# Mutating a nanobody against a Lingula unguis calcium-binding protein

The target was the sarcoplasmic calcium-binding protein-like protein of Lingula unguis.

Target sequence: MPFDYPLVTGTEHWRRKMRTVFRGLDSNGDGLVTKEDYVKSAQRAAQYLNLNEKQARAQLDLRLAISRIVNAKDDEDGMEPVVTEEEYINRRIETFNDRHFRQEMYPVIISAEFSTMDTNGDGLISHEEFAAYCCSFNIPTGYSKKMFDVLDVNNDGVISIEEFGQGHVDFWLGEDPNSKYNEFIGPLVD

Starting nanobody, numbered sequentially along the chain: QVQLVESGGGLVQAGGSLRLSCAASGFTFDDYTMAWFRRAPGKEREFVAAIFPAFNNSFYTDSVKGRFTISRDHAKNTVSLQMNSLRPEDTAVYYCAATESLAFIERERRYDYWGQGTRVTVSA

The predicted pose of the binder on its target:
């Protein structure tokens, strides 16, 4: 679980993972991630899954909530609408090491993200539904199958919240360059 | 104009219960994290509990977990703090606060709006 992981120290491998996420979100390639990039992230997932209005609103609310959490800075007032790649990385170190985040918020974020993919509410997500998660980070969906198969530990063609959560925690908090979860959001950038 | 108005404070014996309420107006209540802080005599104001808008979850300081429950009523734009098994060390002025932030919510500088406080005294 999140609180069992060592604190993030910001190794080069871990930073490479965060750069991969940042560059997927930076939809126009200008080196800045904005609130609009998170709106587009939600729109990509909603369009991919053909979500109804209520489901699409849930995707949007989730992405905006996450952006407010992970772009927050301890010593700043107000919301942070625009970040550079370096700011993105540094704020994640602060946020992911915060005790409140690890113990209380992150498990809820995992559950919320899982729930937005689980469109029929059966507690399981398909490869197609997981591919929408890749879409939200602007990763070509063709890369999703390999990681889906890693997450599907019992090889039953669906993944549970426990399987999704293990890969999620390891990708975002882990610093092991040999982890099988390192391409949770697709191939890493240089 | 933003207002947060606390009520429900008073004198109670140790082991007793009290329910605080905070009426909110002048902002989009459903979009805000609502929190309770307290200031004991001679001490700095400290975080007690918060309830989030997006995830319908709550966070508590360790000393009140299992005894206090924060809740919100979206129809009435109120946030409440049910305080059970009260101890003399719970004696404080209790403040309602609001922020749009979802991170570092135990830090009082995150909070844009504050009530005037309601006094709770727990006698031995």
């Amino acid at each position: 679980m999140p609180f069992d992981y060592p604190l993030v120290t910001g190794t080069e491998h871990w930073r490479r993972k965060m750069r991969t996420v940042f560059r997927g979100l930076d939809s126009n390639g200008d080196g800045l991630v904005t609130k609009e990039d998170y709106v587009k992230s939600a729109q990509r997932a909603a369009q991919y899954l053909n979500l109804n209005e209520k489901q699409a609103r849930a995707q949007l609310d989730l992405r905006l909530a996450i952006s407010r959490i992970v772009n927050a800075k301890d010593d700043e007032d107000g919301m942070e609408p625009v970040v550079t790649e370096e700011e993105y990385i540094n704020r994640r170190i602060e946020t992911f090491n915060d005790r409140h985040f690890r113990q209380e918020m992150y498990p809820v974020i995992i559950s919320a993200e899982f729930s937005t993919m689980d469109t029929n509410g059966d507690g399981l997500i398909s490869h197609e539904e997981f591919a929408a998660y890749c879409c939200s980070f602007n990763i070509p969906t063709g890369y999703s199958k390999k990681m889906f198969d890693v997450l599907d530990v019992n090889n039953d063609g669906v993944i549970s919240i426990e399987e999704f959560g293990q890969g999620h925690v390891d990708f975002w908090l882990g610093e092991d360059p040999n982890s099988k979860y390192n391409e949770f959001i697709g191939p890493l950038v240089d | 104009q933003v207002q947060l108005v606390e009520s429900g404070g008073g004198l109670v014996q140790a082991g007793g219960s009290l329910r605080l309420s905070c009426a909110a107006s002048g902002f989009t209540f459903d979009d805000y994290t609502m929190a309770w802080f307290r200031r004991a005599p001679g001490k700095e104001r400290e975080f007690v509990a918060a309830i989030f808008p997006a995830f319908n979850n709550s966070f508590y300081t360790d000393s009140v977990k299992g005894r206090f429950t924060i809740s919100r009523d979206h129809a009435k734009n109120t946030v409440s703090l049910q305080m059970n098994s009260l101890r003399p060390e719970d004696t404080a002025v209790y403040y309602c606060a609001a922020t749009e932030s979802l991170a570092f919510i135990e830090r009082e500088r995150r909070y844009d709006y504050w009530g005037q406080g309601t006094r709770v005294t727990v006698s031995a």

Every structure and outcome here reflects a computational prediction of the interface, and none was measured in a laboratory.

## 1. Glu106Arg

The first variant reversed the charge of nanobody Glu106, in the CDR3 loop. The starting sequence had no reliably predicted position on the target, so the glutamate had no assignable partners. The mutation was computed to be unfavorable and was dropped. The arginine variant could not be placed reliably either, leaving no contacts to explain the result.

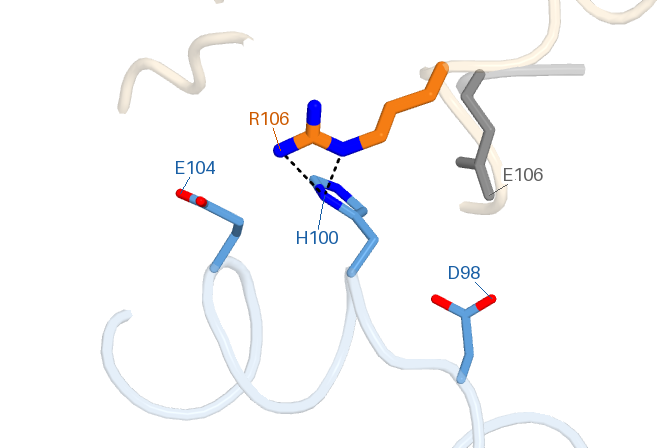
Glu106Arg is shown with the old side chain in gray, the new one in orange, and target Asp98, His100 and Glu104 in blue. In every panel, a dashed line is a polar contact in that particular model; only those that persist from model to model count as bonds in the text.

## 2. Arg107Ile

CDR3 Arg107, also without known partners, gave way to a branched, nonpolar isoleucine. This was computed to be unfavorable, and the parent sequence stayed as it was. The docking remained uncertain, so the cost could not be traced to an interaction.

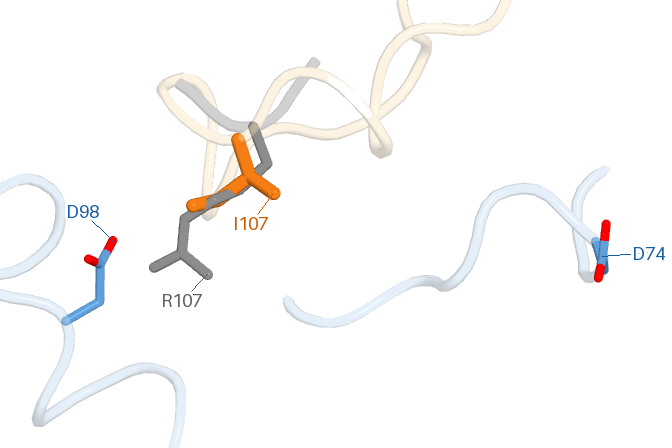
Arg107Ile is shown with target Asp74 and Asp98.

## 3. Glu106Arg and Arg110Lys

This variant combined Glu106Arg with Arg110Lys, an exchange of one positive CDR3 side chain for another. Neither original residue had established contacts. Together they were computed to be unfavorable and were discarded. Again, there was no dependable binding geometry to interpret.

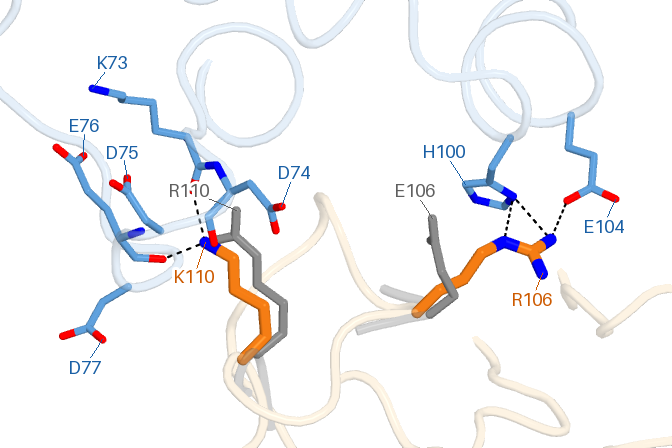
Glu106Arg and Arg110Lys are shown with target Lys73 through Asp77, His100 and Glu104.

## 4. Leu102Ile

CDR3 Leu102, whose partners were likewise undefined, became isoleucine, moving its branch point closer to the backbone. The parent sequence was retained, as the swap was computed to be unfavorable. With the complex still unresolved, the reason was unclear.

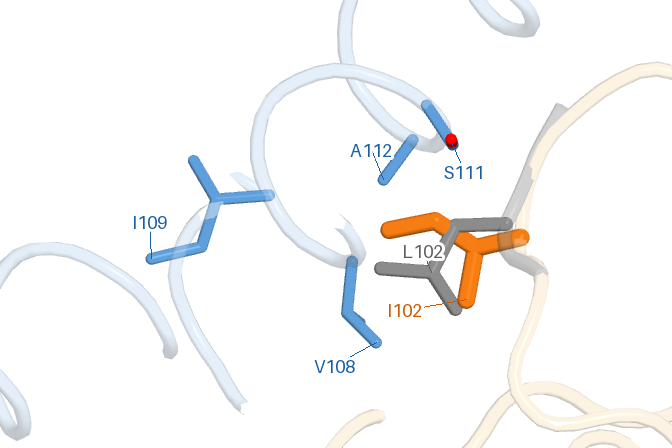
Leu102Ile is shown with target Val108, Ile109, Ser111 and Ala112, with the old nanobody overlaid on the new pose.

## 5. Ala103Arg and Arg110Lys

Ala103Arg put a long, positive side chain into CDR3, accompanied by Arg110Lys. Neither old residue had a defined place on the target. The pair was computed to be favorable and formed the new parent sequence.

The nanobody now docked with confidence. Its Arg103 made a salt bridge with target Asp98, hydrogen bonded to Thr95 and the Ile69 backbone, and lay against Ile69, Ala72 and Thr95. Nanobody Lys110 rested on target Asp74 and hydrogen bonded to the backbones of Asp74 and Glu76. Positive hydrogen bond donors plausibly suited these acidic surroundings, though neither mutation was tested alone.

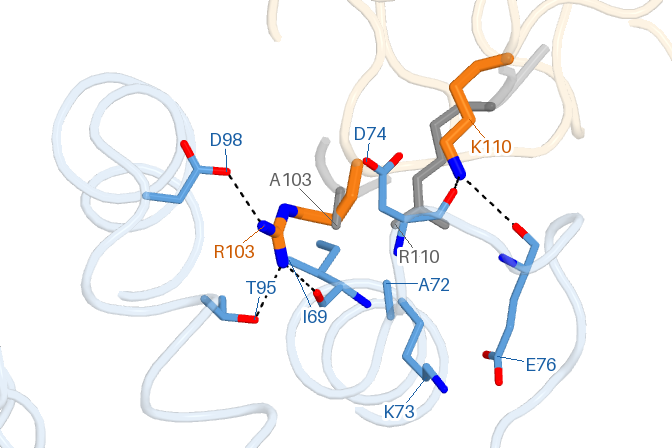
Ala103Arg and Arg110Lys are shown with target Ile69, Ala72, Asp74, Glu76, Thr95 and Asp98.

## 6. Ala54Ile

In CDR2, Ala54 only grazed target Ala65 before being enlarged to isoleucine. Computed to be favorable, the mutation was carried forward. Ile54 packed against Ala65, suggesting that the extra hydrocarbon filled a gap beside the target helix.

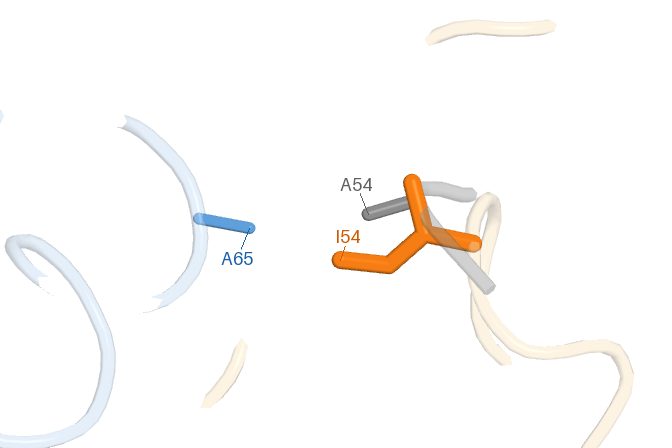
Ala54Ile is shown with target Ala65.

## 7. Leu102Ser

A small, polar serine replaced CDR3 Leu102, which had rested against target Ala65, Arg68 and Ile69. The change was computed to be strongly unfavorable and was rejected. The nanobody lost its well-defined placement, probably because it needed nonpolar bulk against this helix.

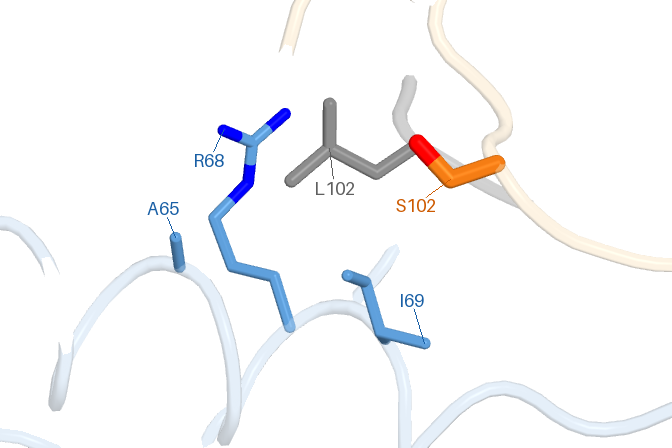
Leu102Ser is shown with target Ala65, Arg68 and Ile69.

## 8. Phe52Ile and Glu100Arg

CDR2 Phe52, which contacted target His100 and Met105, became isoleucine. CDR3 Glu100, which touched target Met79 and made a backbone hydrogen bond to Arg68, became arginine. The combination was computed to be unfavorable, leaving the parent sequence unchanged.

Ile52 kept only target Met105, while Arg100 lay against target Asp77 and Gly78, close to the positive Arg68. Some contacts formed elsewhere, but nanobody Phe55, Asn57 and Leu102 lost target Ile109, Val108 and Ala65, respectively. Charge repulsion, a smaller packing surface or both may have been responsible.

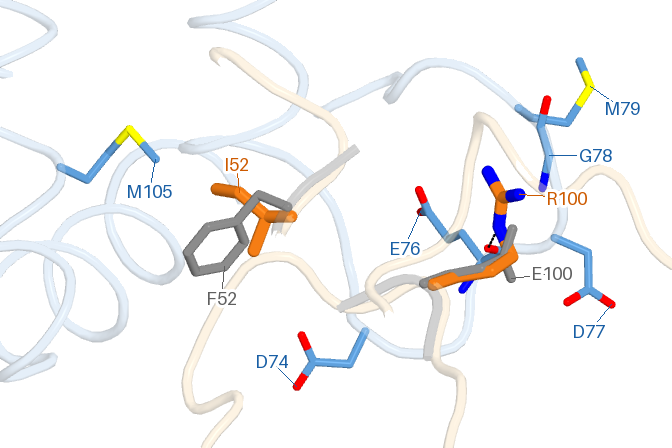
Phe52Ile and Glu100Arg are shown with target Asp77, Gly78, Met79 and Met105, with the old nanobody overlaid on the new pose.

## 9. Phe104Leu

CDR3 Phe104, lying across target loop residues Ala72, Lys73 and Asp74, was changed to leucine. This variant was computed to be highly unfavorable, so phenylalanine stayed. No trustworthy arrangement of the complex remained. The broad, flat ring may have covered the loop in a way that leucine could not.

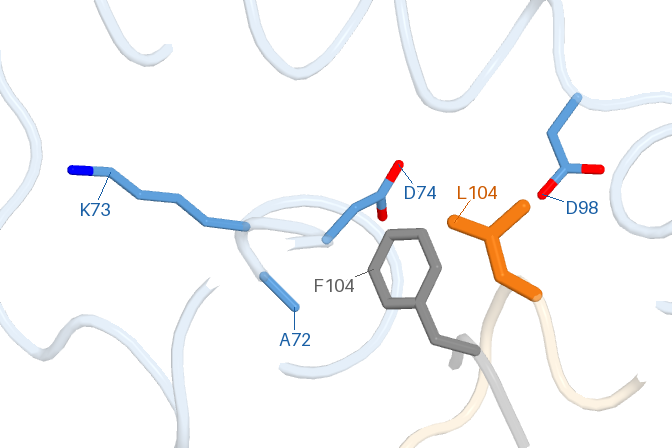
Phe104Leu is shown with target Ala72, Lys73, Asp74 and Asp98.

## 10. Ser101Leu and Leu102Ser

These mutations moved a leucine one position earlier in CDR3. Ser101 had no consistent partner, whereas Leu102 contacted target Ala65, Arg68 and Ile69. The exchange was computed to be favorable, and both mutations entered the parent sequence.

Leu101 took over the packing against target Ala65 and Ile69, and Ser102 just brushed Arg68 and Ala72. Nanobody Phe52 gained target Ile69 and Arg103 gained Met105, although Phe55 lost Met105 and Glu100 lost its Arg68 and Met79 contacts. Because Leu102Ser alone had been so costly, Leu101 apparently compensated for it. The helix seemed to need a leucine, which either position could supply.

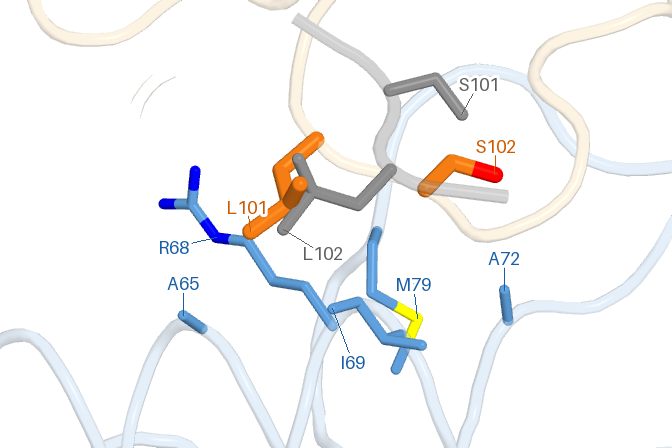
Ser101Leu and Leu102Ser are shown with target Ala65, Arg68, Ile69, Ala72 and Met79.

## 11. Phe55Tyr

Phe55Tyr added a hydroxyl to a CDR2 ring seated among target Leu62, Ala65, Val108 and Ala112. It was computed to be strongly unfavorable and was set aside. The docking became uncertain, possibly because these nonpolar side chains offered the hydroxyl neither room nor a hydrogen bond partner.

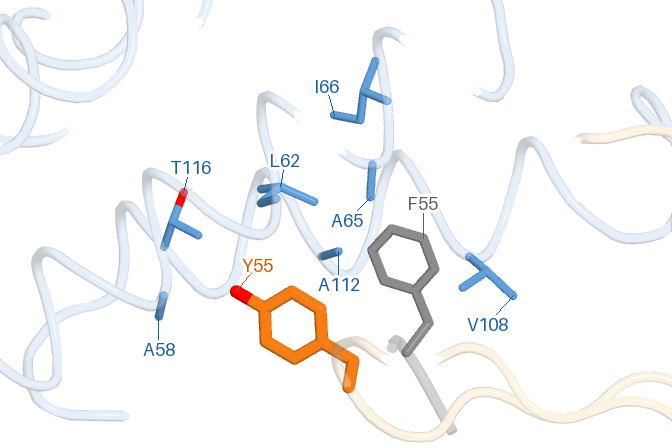
Phe55Tyr is shown with target Leu62, Ala65, Ile66, Val108 and Ala112.

## 12. Glu106Arg

CDR3 Glu106, now in faint contact with target His100, was again changed to arginine. In this parent sequence, the mutation was computed to be favorable and was kept. Arg106 leaned on target His100 and formed a salt bridge with Glu104. The contrast with the first variant suggested that arginine helped only once other mutations had settled the loop within reach of this acidic partner.

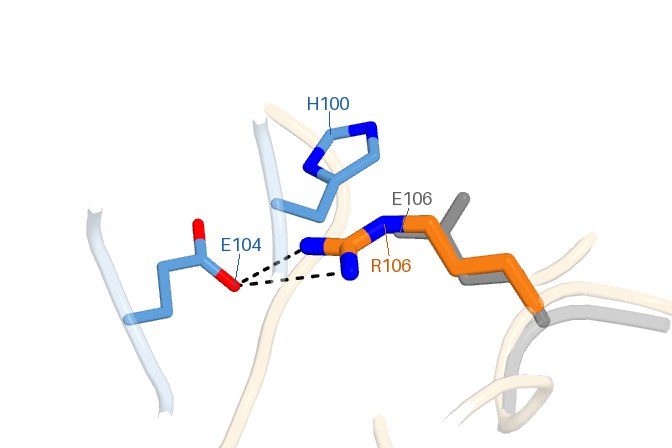
Glu106Arg is shown with target His100 and Glu104.

## 13. Phe55Leu

Leucine replaced CDR2 Phe55, which at this stage touched target Ala65, Ile69, Val108 and Ala112. The effect was computed to be roughly neutral, and the parent sequence kept phenylalanine. Leu55 packed against target Leu62 instead. Set beside the tyrosine result, this implied that nonpolar character mattered more here than an aromatic ring.

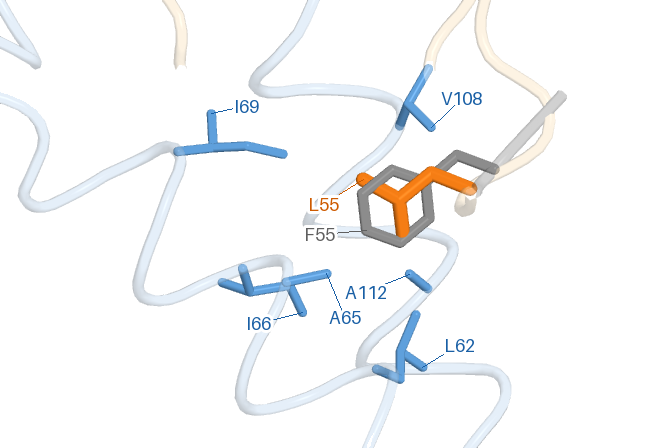
Phe55Leu is shown with target Leu62, Ala65, Ile69, Val108 and Ala112.

## 14. Arg106Ser

CDR3 Arg106, the partner of target His100 and Glu104, was shortened to serine. That substitution was computed to be unfavorable and went no further. Ser106 made no lasting target contact, supporting the idea that arginine's reach and charge were useful here.

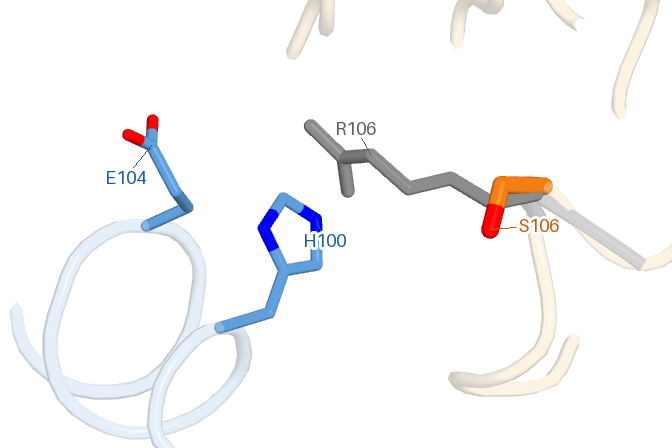
Arg106Ser is shown with target His100 and Glu104.

## 15. Arg103Glu and Arg109Lys

In CDR3, Arg103 became glutamate and Arg109 became lysine. The former had engaged target Thr95, Met105 and Asp98, and the latter had formed a salt bridge with target Asp74. The variant was computed to be very unfavorable, and both arginines were retained. The nanobody could no longer be placed reliably. Repulsion between Glu103 and target Asp98 was a likely cause, but a cost from the shorter Lys109 could not be excluded.

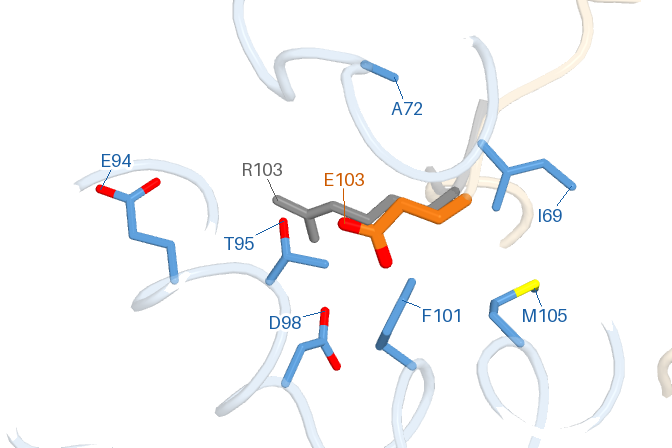
Arg103Glu is shown with target Glu94, Thr95, Asp98, Phe101 and Met105.

## 16. Asn57Ala

CDR2 Asn57, which sat against target Val108, was trimmed to alanine. The mutation joined the parent sequence after it was computed to be favorable. Ala57 preserved the Val108 contact, and nanobody Arg103 gained packing against target Phe101. A methyl group may have suited the valine better than a polar amide, which is costly to remove from water.

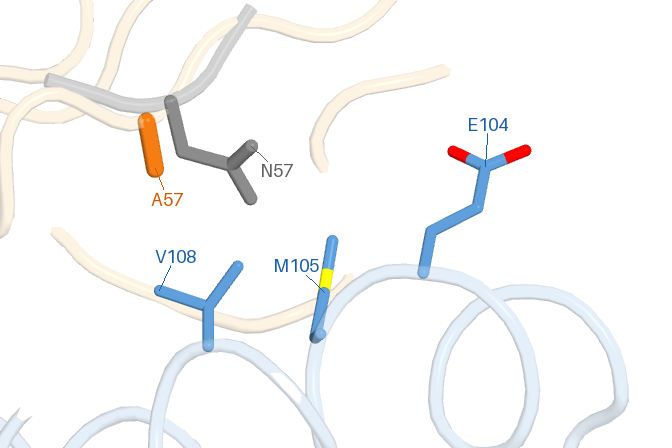
Asn57Ala is shown with target Glu104, Met105 and Val108.

## 17. Phe52Trp

CDR2 Phe52, in contact with target Ile69 and Met105, was enlarged to tryptophan. This was computed to make little difference, so the parent sequence stood. Trp52 held both contacts and reached target Val108. Nanobody Phe55 and Arg103 gained target Ile109 and Ile69, respectively, and Glu100 formed a salt bridge with target Arg68. The contacts did not explain why these additions brought no net benefit.

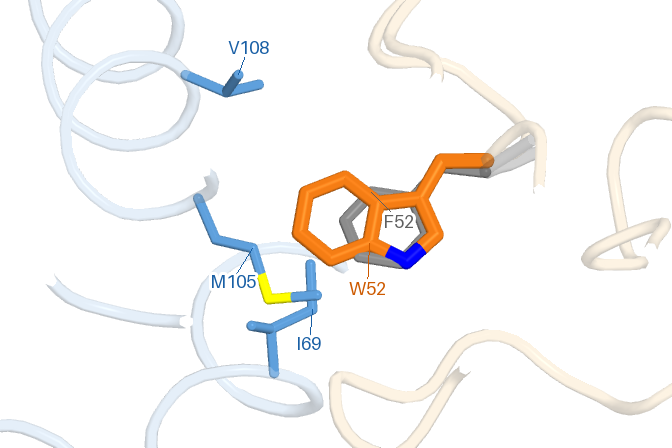
Phe52Trp is shown with target Ile69, Met105 and Val108.

## What the predictions favored

The best design was variant 16, carrying Ala54Ile, Asn57Ala, Ser101Leu, Leu102Ser, Ala103Arg, Glu106Arg and Arg110Lys. It was computed to be far more favorable than the start, with a confidently predicted interface.

Final sequence: QVQLVESGGGLVQAGGSLRLSCAASGFTFDDYTMAWFRRAPGKEREFVAAIFPIFNASFYTDSVKGRFTISRDHAKNTVSLQMNSLRPEDTAVYYCAATELSRFIRRERKYDYWGQGTRVTVSA

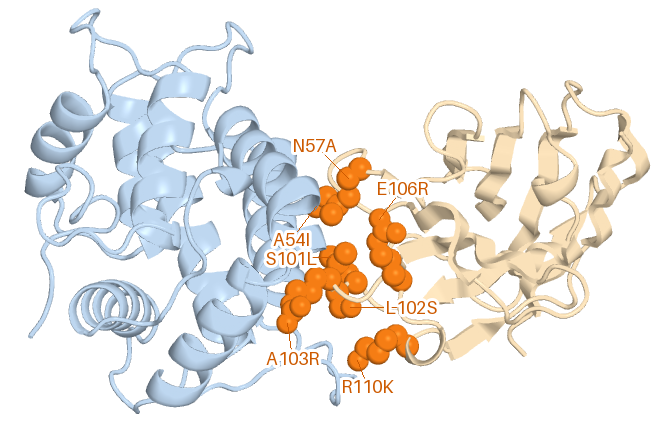
The final complex is shown with the target in pale blue, the nanobody in pale orange and the mutated side chains as orange spheres.

The predictions favored nonpolar side chains against the target's helices. Nanobody Phe52, Ile54, Phe55, Ala57 and Leu101 together covered target Leu62, Ala65, Ile69, Met105, Val108 and Ala112, with nanobody Phe59 and Ile105 also meeting Met105. Position 55 tolerated leucine and position 52 tolerated tryptophan, whereas position 104 favored phenylalanine over leucine against the target loop.

Around this patch, they favored long, positive side chains facing acidic ones. Nanobody Arg103 paired with target Asp98, while Arg106 and framework Lys65 paired with target Glu104. Nanobody Arg107 and Arg109 met target Asp74, and Lys110 reached target Asp77 and the nearby backbone.

The nanobody changes that the predictions argued against were a tyrosine hydroxyl at 55, leaving both 101 and 102 without leucine, and shortening Arg106 to serine. Negative charge at 103 and positive charge at 100, beside target Arg68, also appeared worth avoiding, although each was tested only alongside another mutation.